The starting design is an antibody Fv set against the helices of a DUF2508 family protein from Bacillota. Residues are numbered sequentially along each chain, not by an antibody scheme.

Target: MPRKRTLKYDIENKKIIKEIKAAQLEIKHAENFFQFVSDPELVDVAIYDLEAKKSKYSYLIRVAKEKGIKNSLEDCLIESLAK

Starting design: VH: EVQLVESGGGLIQPGGSLRLSCAASGLTISNYRMSWVRQAPGKGLEWVSVISGSRYIRYADSVKGRFTISRDNSKNTLYLQMNSLRAEDTAVYYCARLDGKTASWGQGTLVTVSS VL: DIQMTQSPSSLSASVGDRVTITCQASQDIIKWLNWYQQKPGKAPKLLIYDATSLQTGVPSRFSGSGSGTDFTFTISSLQPEDIATYYCQQSWIYPVTFGQGTRLEIK

Folding the sequences together gives this model.
Amino acid sequence: MPRKRTLKYDIENKKIIKEIKAAQLEIKHAENFFQFVSDPELVDVAIYDLEAKKSKYSYLIRVAKEKGIKNSLEDCLIESLAK
Amino acid sequence: EVQLVESGGGLIQPGGSLRLSCAASGLTISNYRMSWVRQAPGKGLEWVSVISGSRYIRYADSVKGRFTISRDNSKNTLYLQMNSLRAEDTAVYYCARLDGKTASWGQGTLVTVSS
Amino acid sequence: DIQMTQSPSSLSASVGDRVTITCQASQDIIKWLNWYQQKPGKAPKLLIYDATSLQTGVPSRFSGSGSGTDFTFTISSLQPEDIATYYCQQSWIYPVTFGQGTRLEIK
């Protein structure tokens, strides 16, 4: 069945999508924390944390696209985040 | 109300130096990522540099090693020291905050580098 | 670095028309995109932040949509005072980058 995916492939796609959703929430929380800090030393910490979270997200997106799930990923996650 | 007022622009020969200032009111600049953005006559916008926190500084590749961003928190003032100026540095320089809904811009100061 | 590709470069439309400008990022920026309006001799003015959020005091005829890499800016009914150049800007990573701009004229 050329269009039917295996159960294992569907489970792997769901795991990657879950990791991407988690990374997006981590970015949101890190950006929120950055907006509330006023100590320059803590501002430094918040900026580097935010950069690390963004790097992790970008890595997961590249991996997902290389595995061929980019269309399903974009439809599912981008619609959720646009809200 | 946030106000950002740039000063220090002018006419300078290639190889010269200028220091731009941005006096801020209505916000405490040490709490935010503060940027310089420039716009060459008739051209688009180009980000130049950012300073935030105690040690976070970044530069556009086109200005690295020649420009230095700094601030004086007691005067609530942002600076851009521009050395080894070139004709392609000719632009209006804006002091700006580029963060989402709190984005704000000064009126700009013109720097002309001409031989 | 993230390249921002803005289309069209210039646009002419009549009062009351729906105007659409697009912006494409060279990599995923989720929703970290701003739209600015700039009139001659003035600093850019923020209209839309975070891809879709209307800035305080900006008329509701302006809107933004999209996420990821493809973004759209819309003026639902063009007004004479909307003559300006419009820029998109990503705020995902440094260096911050801008689209090349769209010059909007009224016929």

Heavy CDR-H2 lies along target P40, D44, I47, Y48 and E51, with heavy R55 and R58 forming salt bridges to D44 and E51. Heavy R33 pairs with target E31 and rests on F34, while the light chain covers target I27, K54 and Y57.

Nothing here is measured in a lab: the structures are predicted, and every outcome is judged from the modelled interface. Each round mutates the best design so far, called the reference.

## Round 1: heavy 54

The mutation is S to G at heavy position 54. The serine sits against target P40 and hydrogen-bonds to D44.

The modelled interface improves, and this design becomes the reference. Glycine only grazes the target, but heavy S52 and the backbone of heavy Y56 now bond to D44. Heavy R33 gains contact with target I47, though it and heavy R55 lose their salt bridges. Removing the side chain probably lets the loop settle better against the helix.

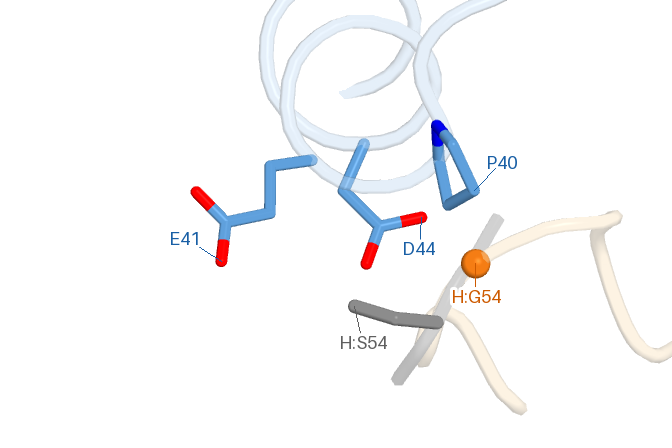
S to G at heavy position 54, with the old side chain gray, the new residue orange and target P40, E41 and D44 blue. Only one of the repeated predictions is pictured each time, with dashes for its possible hydrogen bonds; a bond that most other predictions lack is treated as absent in the text.

## Round 2: light 91

Light position 91, which only brushes target K54, goes from S to T.

The modelled interface is unchanged, so the reference stays. Threonine is just as marginal, and its extra methyl group apparently finds nothing to do.

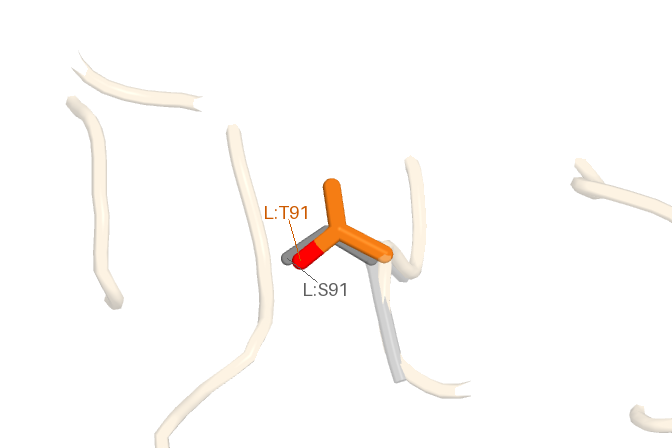
S to T at light position 91, with no target residue near enough to draw.

## Round 3: heavy 33 and 56, light 28

This round combines R to L at heavy position 33, Y to M at heavy position 56 and D to F at light position 28. Heavy R33 rests on target F34 and I47. Heavy Y56 lies across target I47, Y48 and E51, hydrogen-bonding to E51, and light D28 bonds to target Y57.

Together they leave the modelled interface about level, and none is kept. Leucine holds only F34, methionine keeps I47 and Y48 but loses E51, and phenylalanine moves to target I61 and K65. Gains and losses may cancel.

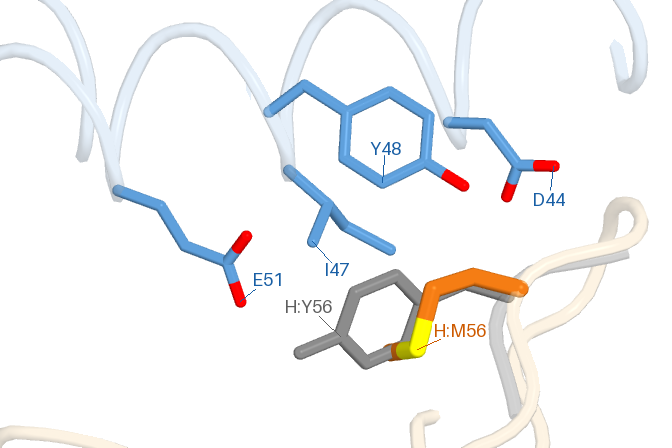
Y to M at heavy position 56, beside target D44, I47, Y48 and E51.

## Round 4: heavy 33, 52 and 54

The heavy chain takes R to E at position 33, S to I at position 52 and G to S at position 54. In the reference, R33 covers target F34 and I47, S52 bonds to target D44, and G54 skims the helix.

The modelled interface deteriorates sharply, and the set is dropped. Isoleucine reaches F34 and I47 and serine bonds to D44, but glutamate makes no lasting contact. Adding an acid near an acidic surface and undoing round 1 could both contribute.

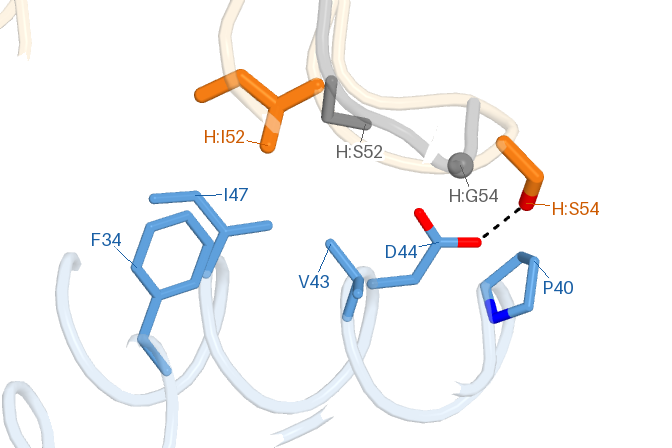
S to I at heavy position 52 and G to S at heavy position 54, with target F34, P40, V43, D44 and I47.

## Round 5: heavy 33 and 52, light 92

The mutations are R to Y at heavy position 33, S to A at heavy position 52 and W to Y at light position 92. Heavy R33 touches target F34 and I47, heavy S52 bonds to D44, and light W92 spans target I27, K54 and Y57.

A large deterioration of the modelled interface follows, so the reference stands. Heavy Y33 keeps arginine's contacts, but alanine cannot supply serine's hydrogen bond. Light Y92 bonds to target K54 and S58 while giving up I27 and Y57. Either loss may matter.

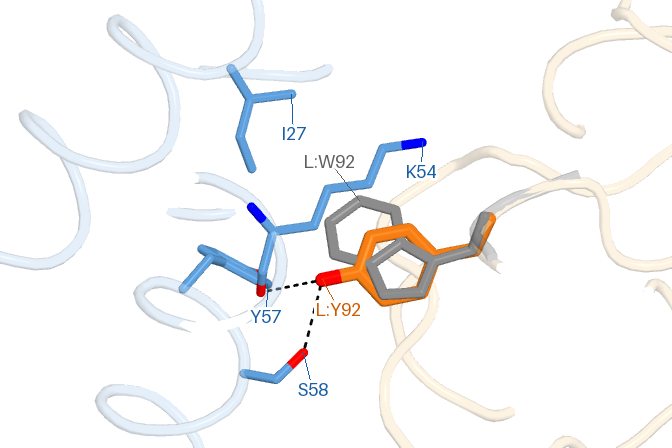
W to Y at light position 92, among target I27, K54, Y57 and S58.

## Round 6: heavy 55

Heavy position 55 changes from R to Y. In the reference it meets target D44 only through a backbone hydrogen bond.

The modelled interface holds steady, and arginine stays. Tyrosine makes the same backbone bond, which likely explains why the side chain matters little.

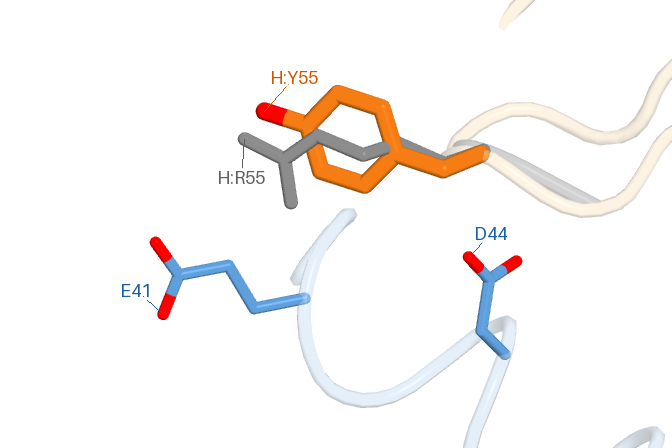
R to Y at heavy position 55, near target E41 and D44.

## Round 7: heavy 52

The mutation is S to F at heavy position 52, replacing the hydroxyl that bonds to target D44.

The modelled interface deteriorates severely, and the mutation is not kept. The variant has no reliable placement on the target. The ring may lack room here, since heavy R33 already occupies the nearby surface of target F34 and I47.

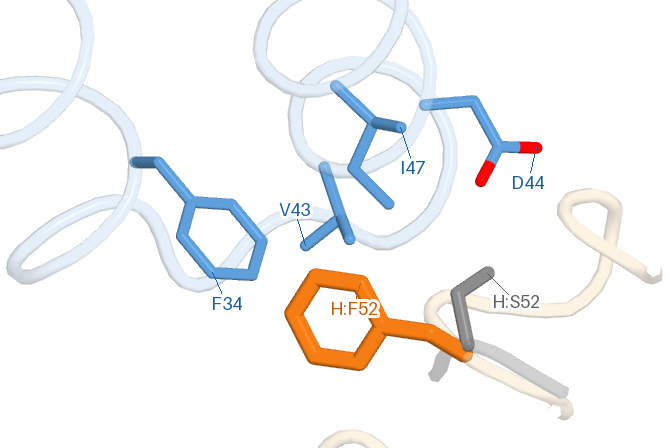
S to F at heavy position 52, laid onto the reference pose with target F34, V43, D44 and I47.

## Round 8: heavy 56, light 92 and 94

This round makes Y to F at heavy position 56, W to F at light position 92 and Y to F at light position 94. Heavy Y56 covers target I47, Y48 and E51, light W92 covers I27, K54 and Y57, and light Y94 grazes E51.

The modelled interface deteriorates, leaving the reference in place. Heavy F56 loses E51, light F92 retains only K54, and light F94 remains peripheral. Because heavy 56 also lost E51 in round 3 without a net cost, the smaller ring at light 92 is a plausible cause, though it is not isolated.

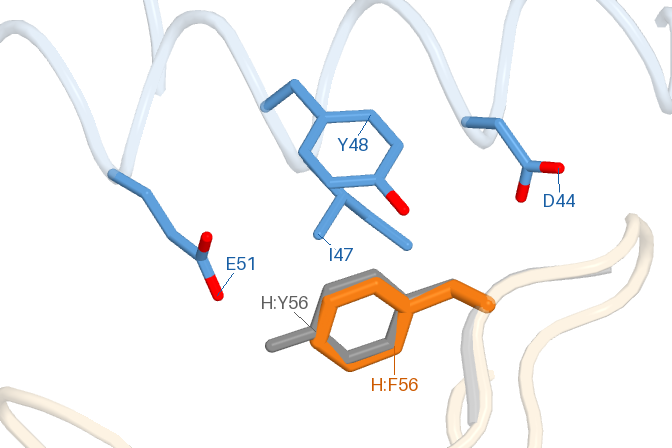
Y to F at heavy position 56, with target D44, I47, Y48 and E51.

## Round 9: heavy 98

In CDR-H3, heavy position 98 goes from L to I. The leucine has no consistent contact with the target.

No real change appears in the modelled interface, and leucine is retained. Isoleucine also stays clear of the target, as might be expected of so similar a residue.

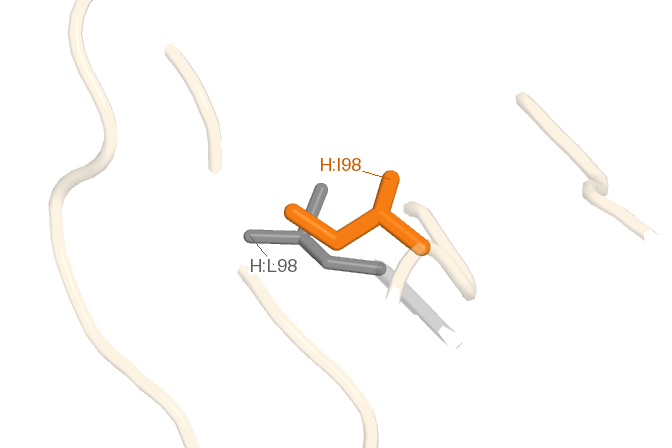
L to I at heavy position 98, with no target residue within drawing range.

## Round 10: light 94

The mutation is Y to N at light position 94, where the tyrosine makes only glancing contact with target E51.

The modelled interface deteriorates greatly, so tyrosine stays. Asparagine still grazes E51, and light D28 stops packing against target Y57. These contacts hardly explain the drop; the ring may support the surrounding loops.

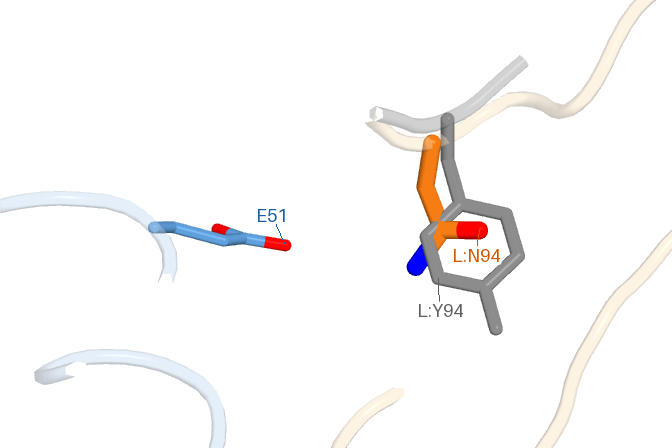
Y to N at light position 94, near target E51.

## Round 11: heavy 56

Heavy position 56 changes from Y to H. The tyrosine lies on target I47, Y48 and E51, with hydrogen bonds to E51 and, through its backbone, D44.

The result is a steep deterioration of the modelled interface, and histidine is discarded. It preserves the hydrogen bonds but packs only against I47. With methionine tolerated in round 3, this suggests that nonpolar coverage reaching Y48 matters more than the E51 bond.

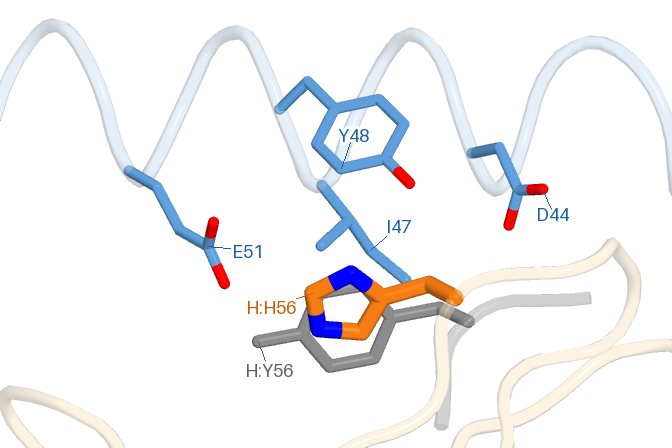
Y to H at heavy position 56, facing target D44, I47, Y48 and E51.

## Round 12: heavy 52, light 92 and 94

The mutations are S to H at heavy position 52, W to M at light position 92 and Y to F at light position 94. The old residues respectively bond to target D44, span I27, K54 and Y57, and brush E51.

The modelled interface deteriorates badly, and none is carried forward. No dependable pose emerges. Crowding beside heavy R33 and removal of the broad tryptophan ring are both possible causes.

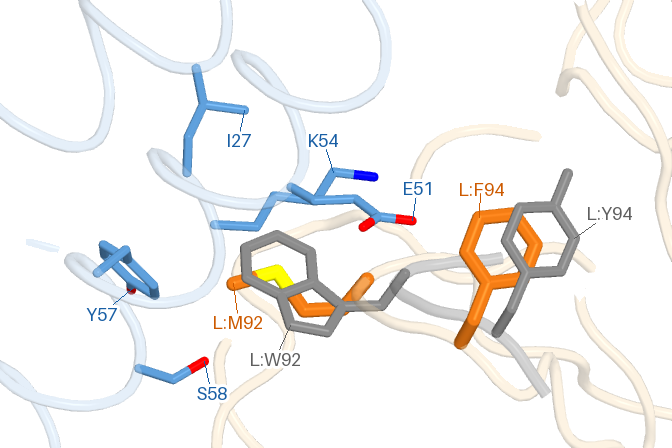
W to M at light position 92 and Y to F at light position 94, with target I27, E51, K54, Y57 and S58.

## Round 13: heavy 54

The mutation is G to D at heavy position 54, which skims target P40, V43 and D44.

Here the modelled interface deteriorates drastically, and glycine stays. The prediction cannot place the variant with confidence. Aspartate probably adds bulk where even serine fares worse than glycine, and its charge should repel D44.

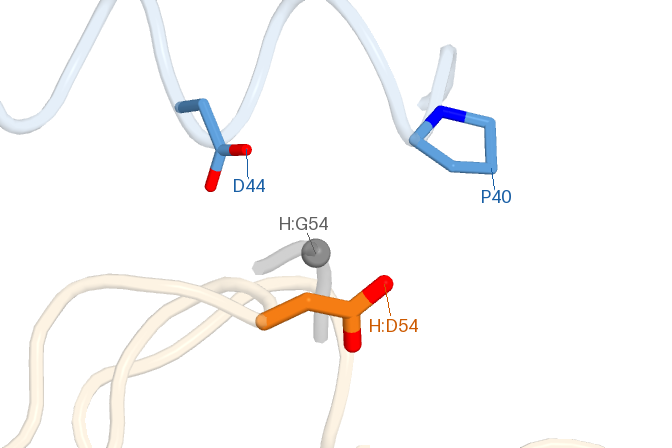
G to D at heavy position 54, next to target P40 and D44.

## Round 14: heavy 33

Heavy position 33 goes from R to K. The arginine leans on target F34 and I47.

The modelled interface is much the same, so the reference is unchanged. Lysine touches the same residues, presumably because its long aliphatic stem can stand in for arginine's.

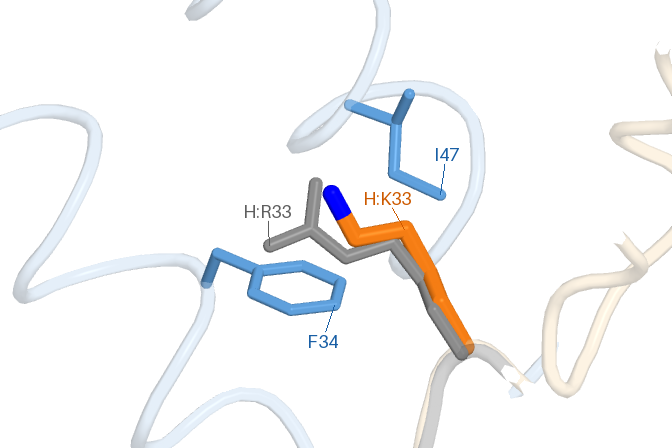
R to K at heavy position 33, against target F34 and I47.

## Round 15: light 30

The mutation is I to Y at light position 30, which rests on target Y57.

The modelled interface neither improves nor deteriorates, and isoleucine remains. Tyrosine keeps Y57, reaches target Q24, L77 and S80, and hydrogen-bonds to S80, while light D28 loses its packing on Y57. The contacts do not show why the wider footprint brings no benefit.

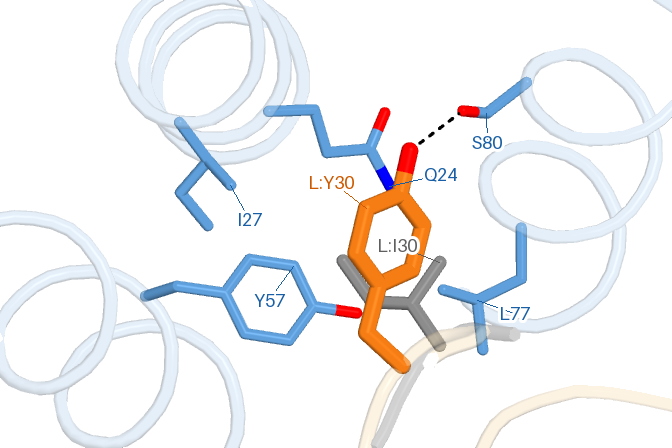
I to Y at light position 30, among target Q24, I27, Y57, L77 and S80.

## Round 16: heavy 33 and 52, light 31

This round combines R to A at heavy position 33, S to F at heavy position 52 and K to N at light position 31. Heavy R33 covers target F34 and I47, heavy S52 bonds to D44, and light K31 touches target L81.

The modelled interface improves, and all three mutations enter the reference. Alanine leaves the target, while phenylalanine settles onto F34, V43 and I47. The backbone of heavy G54 now bonds to target P40 and D44, and light N31 stays on L81. The same phenylalanine fared poorly alone in round 7, so shortening heavy 33 probably makes room for it, although a contribution from light N31 cannot be excluded.

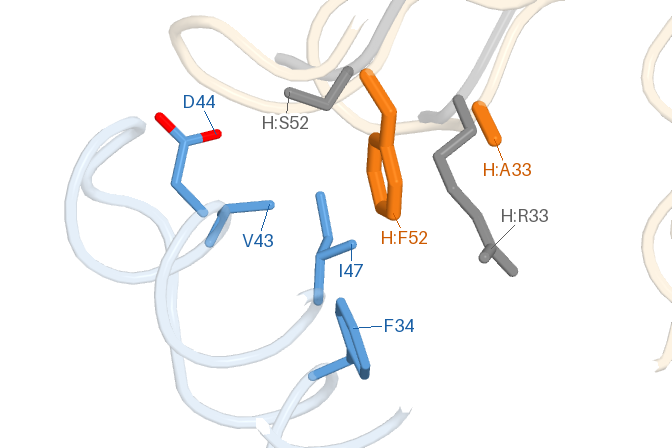
S to F at heavy position 52 and R to A at heavy position 33, with target F34, V43, D44 and I47.

## The resulting design

The best design is that of round 16, carrying heavy A33, F52 and G54 and light N31. Its modelled interface improves greatly on the start, though it is predicted with only moderate confidence.

Final design: VH: EVQLVESGGGLIQPGGSLRLSCAASGLTISNYAMSWVRQAPGKGLEWVSVIFGGRYIRYADSVKGRFTISRDNSKNTLYLQMNSLRAEDTAVYYCARLDGKTASWGQGTLVTVSS VL: DIQMTQSPSSLSASVGDRVTITCQASQDIINWLNWYQQKPGKAPKLLIYDATSLQTGVPSRFSGSGSGTDFTFTISSLQPEDIATYYCQQSWIYPVTFGQGTRLEIK

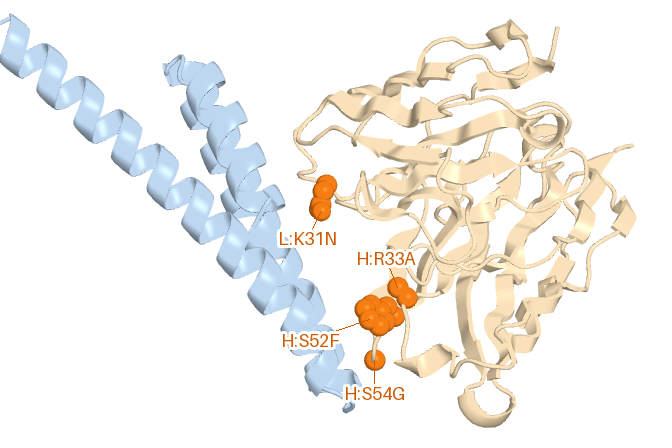
The whole final complex, with the target pale blue, the binder pale orange and side chains that differ from the start as orange spheres.

## What this target wants

The predictions favor a CDR-H2 that fits closely along the helix. Glycine suits heavy 54, with the loop's backbone bonding to target P40 and D44. The hydrophobic patch of target F34, V43 and I47 takes phenylalanine at heavy 52, apparently provided heavy 33 is small. Heavy 56 needs a large, mostly nonpolar side chain across target I47 and Y48, and tyrosine also engages E51.

On the light chain, the predictions favor keeping W92 over target I27, K54 and Y57, although it is only ever replaced alongside other mutations. Light Y94 is also worth keeping despite its slight contact. Light 30 and 91 and heavy 55 and 98 tolerate the substitutions tried, without gain.

The changes to avoid are an acid at heavy 54, histidine at heavy 56, asparagine at light 94, and a ring at heavy 52 while heavy 33 is still arginine.